A phenylalanine in a loop, lying beside a beta strand, is the most distinctive residue at this site on the target, a UspA domain-containing protein from a Thermoprotei archaeon. The binder is a 79-residue minibinder. All structures and outcomes here are computed, and none has been confirmed by experiment.

Target sequence: MEDREMEEIQEKIIVYIDGSESSWRAFDRALNHARRSKGKLYAIYVVDADFLSGISSSQRADVERDLTRAGASILNEAERKASSIGIGLIKVLRKGSIQGEILKLASEIKADYIYVAPKPKPSIVRRLLFGSLSDAIIKKAPCPVVIVK

Starting binder: MEYYKVKVKDEDGDVIFIGLLEKDEDEFGNIYYFSDDKNGQEYVFVDYADNIDKFLEKLKKFLELIFDIKPKIEVSKLR

This is the structural model for those sequences.
């Protein structure tokens, strides 16, 4: 019970990173949030099972291994960035649907915030620039979602 | 769909920035989107809430953390 009280006091923040410049901007904002709130930061990388299902069966294992290594490298970089300012990062590497694994983690840890970076639409209409991943997360998230542009 | 102008002020009453609040409704309830895309604000803060006051409570807590301030929030309906 006392351990649970300590966890409930400390904010838990999830940020999705995929190595893109936009995902690193989301990471930097989540890191600053964790620093200011003295919260726990969880960085999640997901080996996309939907992408892998489109890869030929002869190449799938090699591609999965390469993506897993890339994800681990990205998470290690995130950890180094957090450590440089005294913040402990919890690295999470998952395989599955990206929105599904993010939502599963959010439920498991009772996350207080989820940070994501949407992919911009190619049109000039800026009002709906969340992308399908962000929309799926928003509709099912157990907490506020922060979309970093 | 409803739109609101949101003035975020510091303790002295000076406007820090102006944002847009969008209220919509879907099969899961009332959903709120807060953003200020045109003044260099780089966030959209999104949550479901029973009403605008409940959403503003969550937004206030978030803004306190991000800006290290005690914000005062003024809301006016646009549509």
């Amino acid at each position: 019970m006392e351990d649970r009280e300590m966890e409930e006091i400390q904010e838990k923040i999830i940020v999705y990173i995929d190595g893109s410049e936009s995902s690193w901007r989301a990471f930097d904002r989540a890191l600053n949030h964790a620093r200011r709130s003295k919260g726990k930061l969880y960085a999640i990388y997901v080996v996309d099972a939907d992408f892998l299902s489109g890869i030929s069966s002869s190449q799938r294992a090699d591609v999965e291994r390469d993506l897993t290594r890339a994800g681990a490298s990205i998470l290690n970089e995130a950890e180094r960035k957090a450590s440089s300012i005294g913040i402990g990062l919890i690295k999470v590497l998952r395989k599955g649907s990206i929105q599904g694994e993010i939502l599963k983690l959010a439920s498991e840890i009772k996350a207080d915030y989820i940070y994501v970076a949407p992919k911009p639409k190619p049109s000039i209409v800026r009002r709906l620039l969340f992308g399908s991943l962000s929309d799926a997360i928003i509709k099912k998230a157990p907490c506020p979602v922060v979309i970093v542009k | 769909m409803e739109y609101y102008k949101v003035k975020v002020k510091d303790e002295d009453g000076d406007v820090i920035f102006i944002g847009l609040l969008e209220k919509d409704e879907d099969e899961f309830g009332n959903i709120y989107y807060f953003s200020d895309d045109k003044n260099g604000q780089e966030y959209v803060f999104v949550d479901y809430a029973d009403n605008i006051d409940k959403f503003l409570e969550k937004l206030k807590k978030f803004l306190e953390l991000i800006f290290d301030i005690k914000p005062k929030i003024e809301v006016s309906k646009l549509r």

The binder's fourth strand pairs with the target through backbone hydrogen bonds to Val145, Ile147 and Lys149. The target's loop phenylalanine, Phe130, meets binder residues Tyr33 and Val44, while the binder's helix rests against the target's His33 and Ser37. Each design is made from the best design so far and compared with it.

## Leucine at 33

What does Y33L do in the binder's third strand? It underperforms badly in silico and is dropped. Tyr33 lies against the target's Phe130, but with leucine the model finds no reliable binding mode. Lost ring-to-ring packing may be the cause, though the binder's own fold could also be affected.

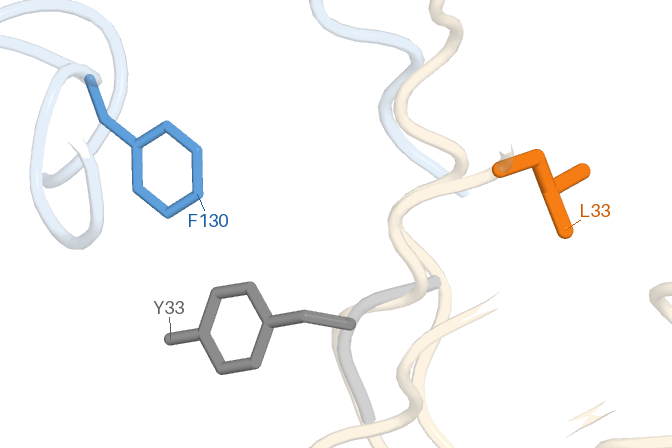
Y33L overlaid on the earlier pose near the target's Phe130, with the old side chain gray, the new one orange and target residues blue. Only one of the repeated predictions is pictured each time, with dashes for its possible hydrogen bonds; some don't hold up in repeat predictions, and the text doesn't count them.

## Proline at 47

How does D47P fare in the pairing strand? The calculation strongly disfavors it. The binder's Asp47 touches the target's Pro144, and the new design has no dependable placement. Proline lacks a backbone NH and restricts the chain's shape, so it probably distorts the strand.

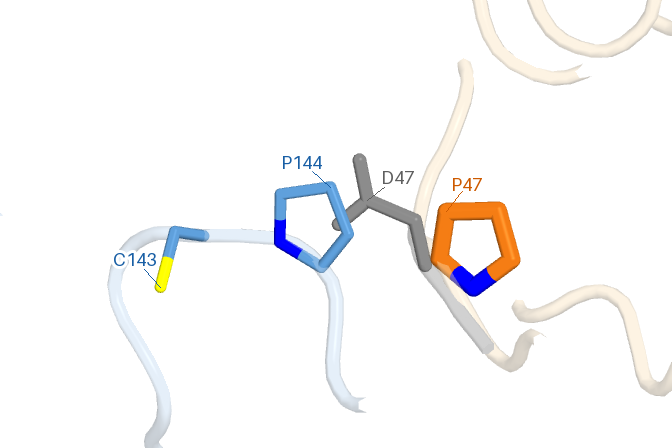
D47P overlaid on the earlier pose beside the target's Cys143 and Pro144.

## Strand, helix and loop together

What comes of V46P+I66V+D68Y? The design comes out far behind in the prediction, with its position on the target uncertain. Originally, the binder's Val46 touches the target's Ile138 and hydrogen-bonds to the Val145 backbone, helix residue Ile66 meets the target's His33, and loop residue Asp68 grazes Arg36. Proline in the paired strand is a natural suspect, but it is not tested alone.

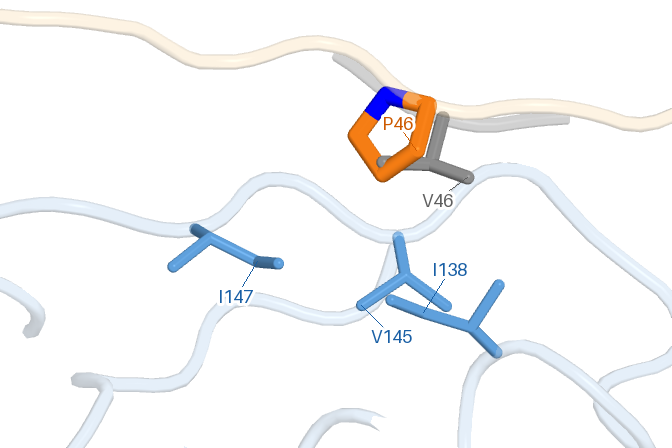
V46P with the target's Ile138, Val145 and Ile147.

## Leucine at 62

What happens with F62L in the binder's helix? Binding becomes much less likely, by the model, and no convincing complex forms. Phe62 nestles among the target's His33, Tyr113 and Val146. Leucine is also hydrophobic, so this patch appears to need the size or flat face of a ring.

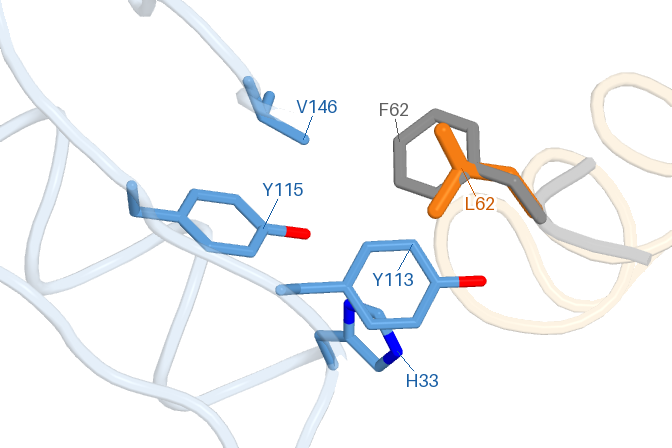
F62L among the target's His33, Tyr113, Tyr115 and Val146.

## Aspartate, phenylalanine and methionine

Where does Y33D+V46F+I66M land? It underperforms in silico, and the starting design stays. The binder's Asp33 gives up Phe130 for a salt bridge with the target's Arg126, which also engages binder residues Glu22 and Ser35. Phe46 keeps the old valine's contacts and reaches the target's Arg127, Phe130 and Ile147, while Met66 stays on the target's His33. The added contacts bring no predicted gain, and they do not reveal which change hurts.

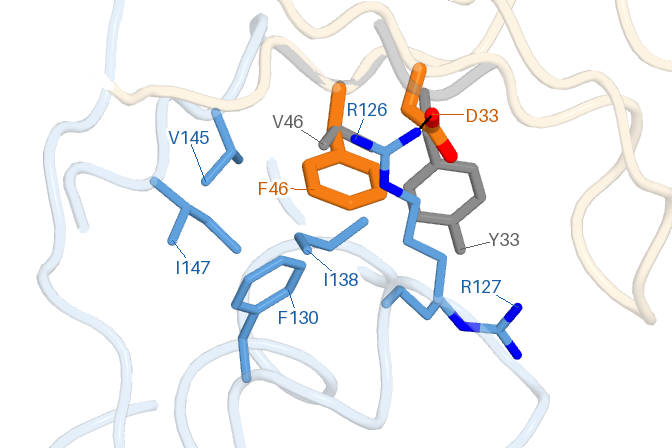
V46F and Y33D with the target's Arg126, Arg127, Phe130, Ile138 and Ile147.

## Arginine and two leucines

How does the model treat Y43R+D47L+F62L? It is heavily disfavored, and its docking is unresolved. The binder's Tyr43 normally lies against the target's Arg29 and Val146, so arginine there could bring like charges together. Leucine also replaces the aspartate beside the target's Pro144. F62L is very costly by itself, however, so neither strand change can be judged.

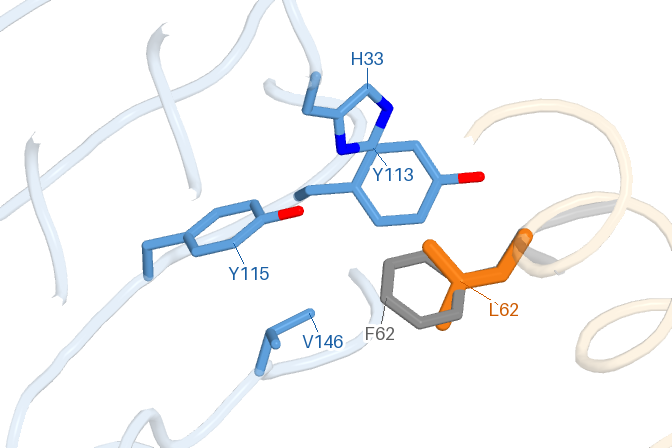
F62L overlaid on the earlier pose near the target's His33, Tyr113, Tyr115 and Val146.

## Isoleucine, histidine and valine

What is the effect of Y43I+F62H+I66V? It is expected to hurt greatly, and the model again cannot place the binder with confidence. All the replaced side chains touch the target's Val146 or His33, and each becomes smaller. Histidine keeps a ring at 62 but may be too polar there, although its effect is not isolated.

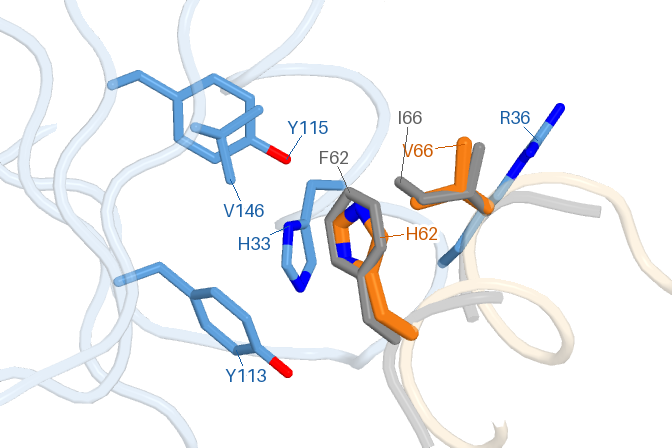
F62H and I66V near the target's His33, Arg36, Tyr113, Tyr115 and Val146.

## Valine at 65

What follows from L65V in the binder's helix? It outperforms the starting design in silico and becomes the best design so far. Leucine touches only the target's Ser37, whereas valine also meets its His33 and Arg36. The shorter side chain may let the two helices settle closer together.

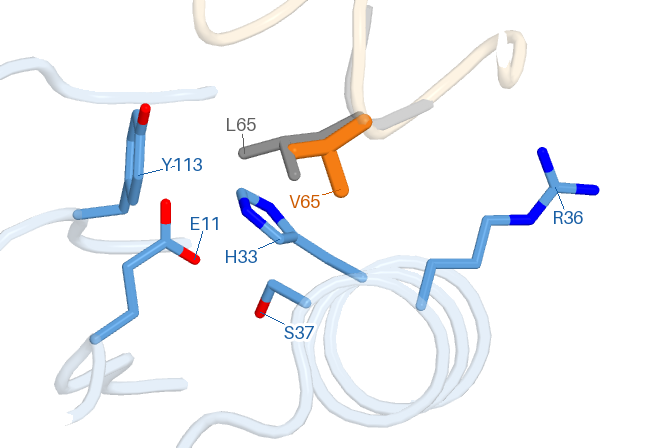
L65V near the target's His33, Arg36 and Ser37.

## Isoleucine at 46, with two partners

How does E42T+V46I+F62L compare? It falls far behind in the prediction, with no trustworthy arrangement of the two chains. Threonine cannot make the salt bridge from the binder's Glu42 to the target's Arg29, and isoleucine adds bulk beside the target's Ile138. Yet the ring at 62 is gone too, which may be explanation enough.

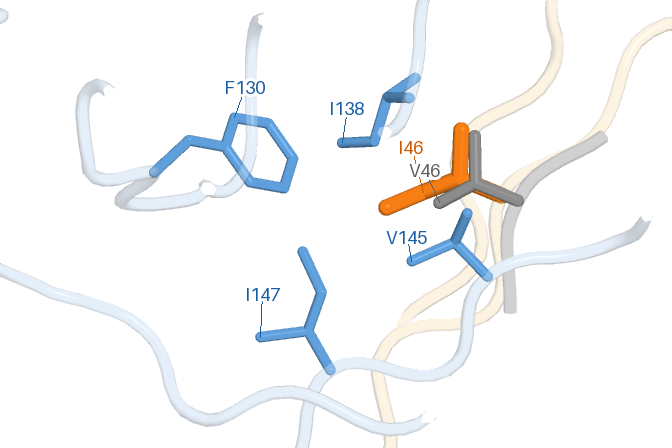
V46I with the target's Phe130, Ile138, Val145 and Ile147.

## Glutamate, arginine and tyrosine

What does the calculation make of Q41E+Y48R+F62Y? It favors the design, and all three changes are carried forward alongside L65V. The binder's Tyr62 keeps the phenylalanine's packing and adds a hydrogen bond to the target's Tyr115. Arg48 hydrogen-bonds to the backbone of the target's Lys139, where tyrosine only packed, and loop residue Glu41 loses glutamine's contact with Lys149.

Elsewhere, the binder's Glu27 gains a salt bridge with Lys139 and Val46 reaches Ile147, while Phe45 leaves the target's Val146 and Val65 leaves its His33. The new polar links may explain the gain, but no single change can claim it.

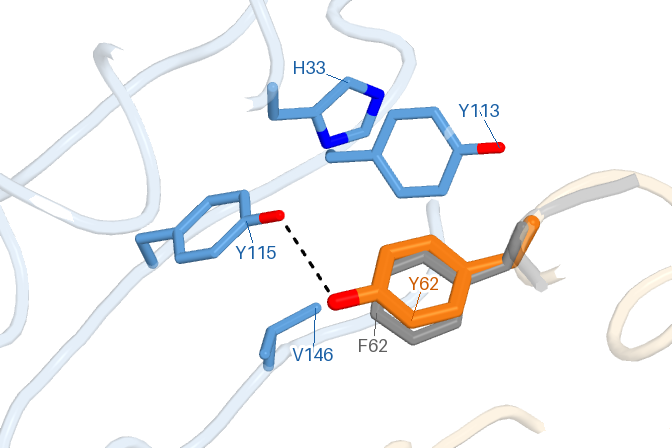
F62Y among the target's His33, Tyr113, Tyr115 and Val146.

## Lysine, isoleucine and histidine

What results from Y33K+Y43I+D47H? It comes out about level with the best design so far and is not kept. The binder's Lys33 loses Phe130, Ile43 trades the target's Arg29 for Val148 while holding Val146, and His47 touches Cys143 as well as Pro144. Binder Phe45 regains Val146, and Tyr62 loses its bond to Tyr115. A ring at 33 is therefore dispensable in this setting, and the contacts do not explain the contrast with Y33L.

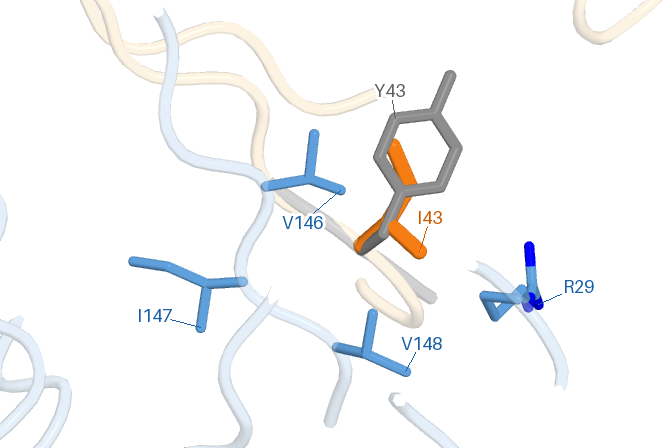
Y43I with the target's Arg29, Val146, Ile147 and Val148.

## Histidine at 47

What does D47H do alone? Predicted binding is essentially unchanged, so aspartate stays. Histidine again adds the target's Cys143 to the Pro144 contact, and the binder's Tyr62 again loses its bond to Tyr115. The position evidently needs no negative charge, which suggests that proline's problem lies in the backbone.

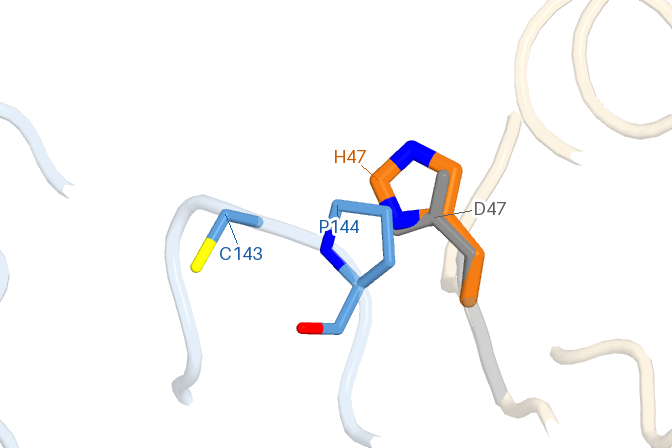
D47H beside the target's Cys143 and Pro144.

## Asparagine, alanine and methionine

Where does E27N+E41A+V44M leave things? The calculation has no real preference, and the changes are set aside. The binder's Asn27 loses the salt bridge to Lys139, Ala41 just brushes Lys149, and Val46 slips off Ile147. Met44 preserves valine's packing against the target's Phe130 and its backbone bond to Ile147. The salt bridge seems optional, unless another change compensates.

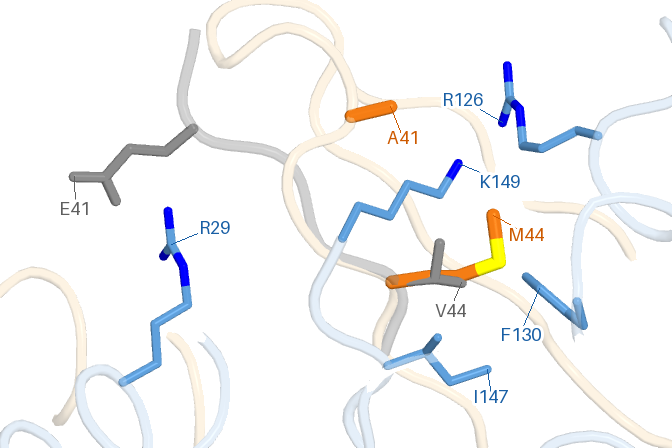
V44M and E41A near the target's Arg29, Arg126, Phe130, Ile147 and Lys149.

## Alanine at 66

How does I66A fare in the binder's helix? This design is less likely to bind, by the model, so isoleucine remains. Alanine still touches the target's His33 and keeps the backbone hydrogen bond to Arg36, but presumably buries less surface. The binder's Val65 also shifts from Arg36 to His33, and Val46 loses Ile147, hinting at a wider adjustment.

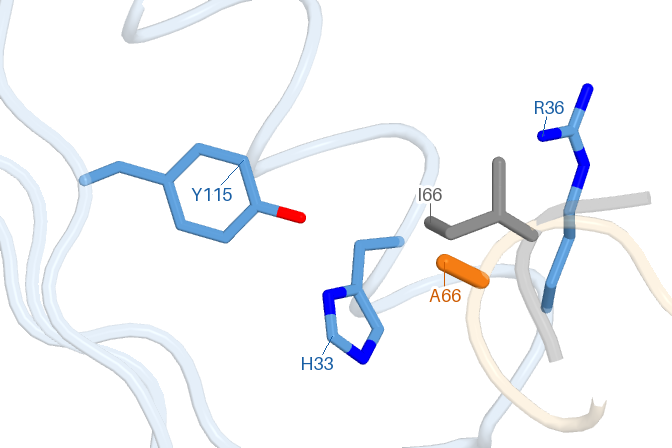
I66A near the target's His33, Arg36 and Tyr115.

## Three neighbors in the strand

What about E42D+Y43H+V44L? It comes out behind in the prediction and is discarded. The backbone pairing survives, with the binder's Asp42 now also packing against Lys149 and Leu44 against Ile147 as well as Phe130. His43 swaps packing against the target's Arg29 for a hydrogen bond, keeps Val146 and adds Val148. The binder's Tyr62 loses its bond to Tyr115, but it does so harmlessly with D47H, so the contacts offer no clear cause.

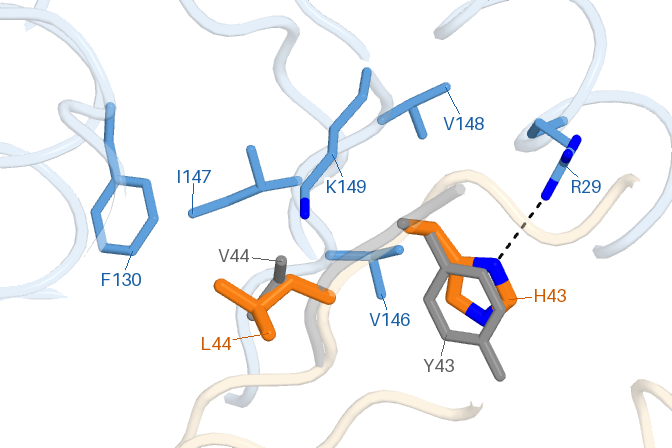
V44L and Y43H with the target's Arg29, Phe130, Val146, Ile147, Val148 and Lys149.

## Alanine, histidine and phenylalanine

What is predicted for V46A+D47H+Y62F? It roughly ties in silico and is not adopted. The binder's Ala46 loses Ile147 but keeps Ile138 and the Val145 backbone bond, and His47 adds Cys143. Phe62 retains the ring's packing without the bond to Tyr115, suggesting that the ring matters more than the hydroxyl.

Binder residues Tyr33, Val44 and Lys58 pick up the target's Ile138, Ile147 and Pro144, respectively. These may offset the loss of the binder's Glu27 salt bridge and Ile66 backbone bond.

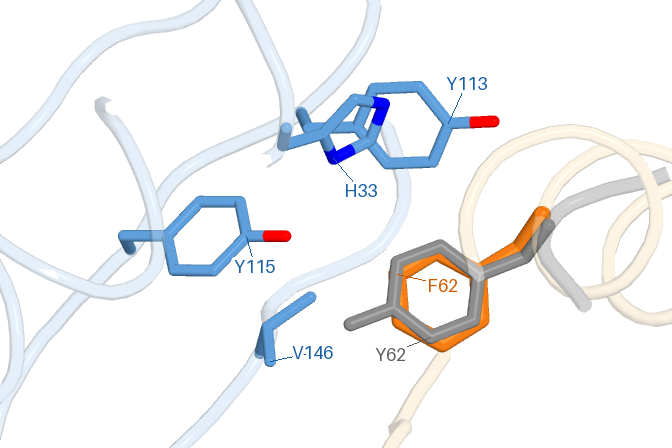
Y62F among the target's His33, Tyr113, Tyr115 and Val146.

## What this target wants

The best design overall carries Q41E+Y48R+F62Y+L65V. It comes out far ahead of the start in the prediction, with a confidently modelled interface.

Final binder: MEYYKVKVKDEDGDVIFIGLLEKDEDEFGNIYYFSDDKNGEEYVFVDRADNIDKFLEKLKKYLEVIFDIKPKIEVSKLR

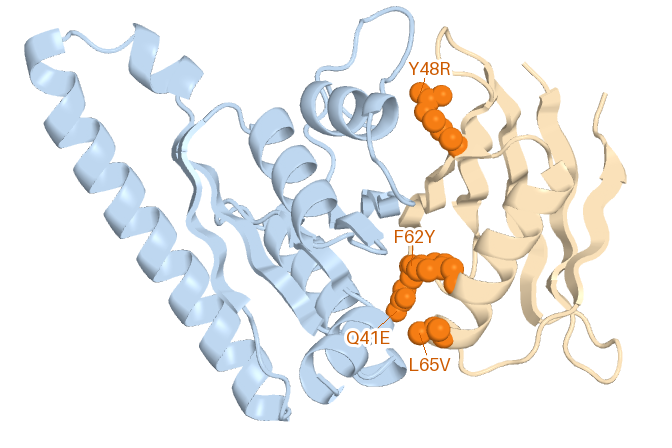
The final complex, with the target pale blue, the binder pale orange and side chains that differ from the start as orange spheres.

The predictions favor an intact strand at binder positions 42 to 47, paired with the target's Val145, Ile147 and Lys149. Hydrophobic side chains at 43 to 46 cover the target's Val146, Phe130, Tyr113 and Ile138, with some freedom of size. Position 47 accepts aspartate or histidine. Arginine at 48 can reach the target's Lys139 backbone, though its own contribution is not isolated.

In the binder's helix, the predictions favor tyrosine or phenylalanine at 62, against the target's His33, Tyr113 and Val146. They prefer valine to leucine at 65, and isoleucine to alanine at 66. Tyrosine at binder position 33 is a reasonable partner for Phe130, although one design does as well without it.

The calculations argue against proline in the pairing strand and leucine at 33 or 62. They also caution against collecting contacts for their own sake, since several designs touch new target residues without any gain in predicted binding.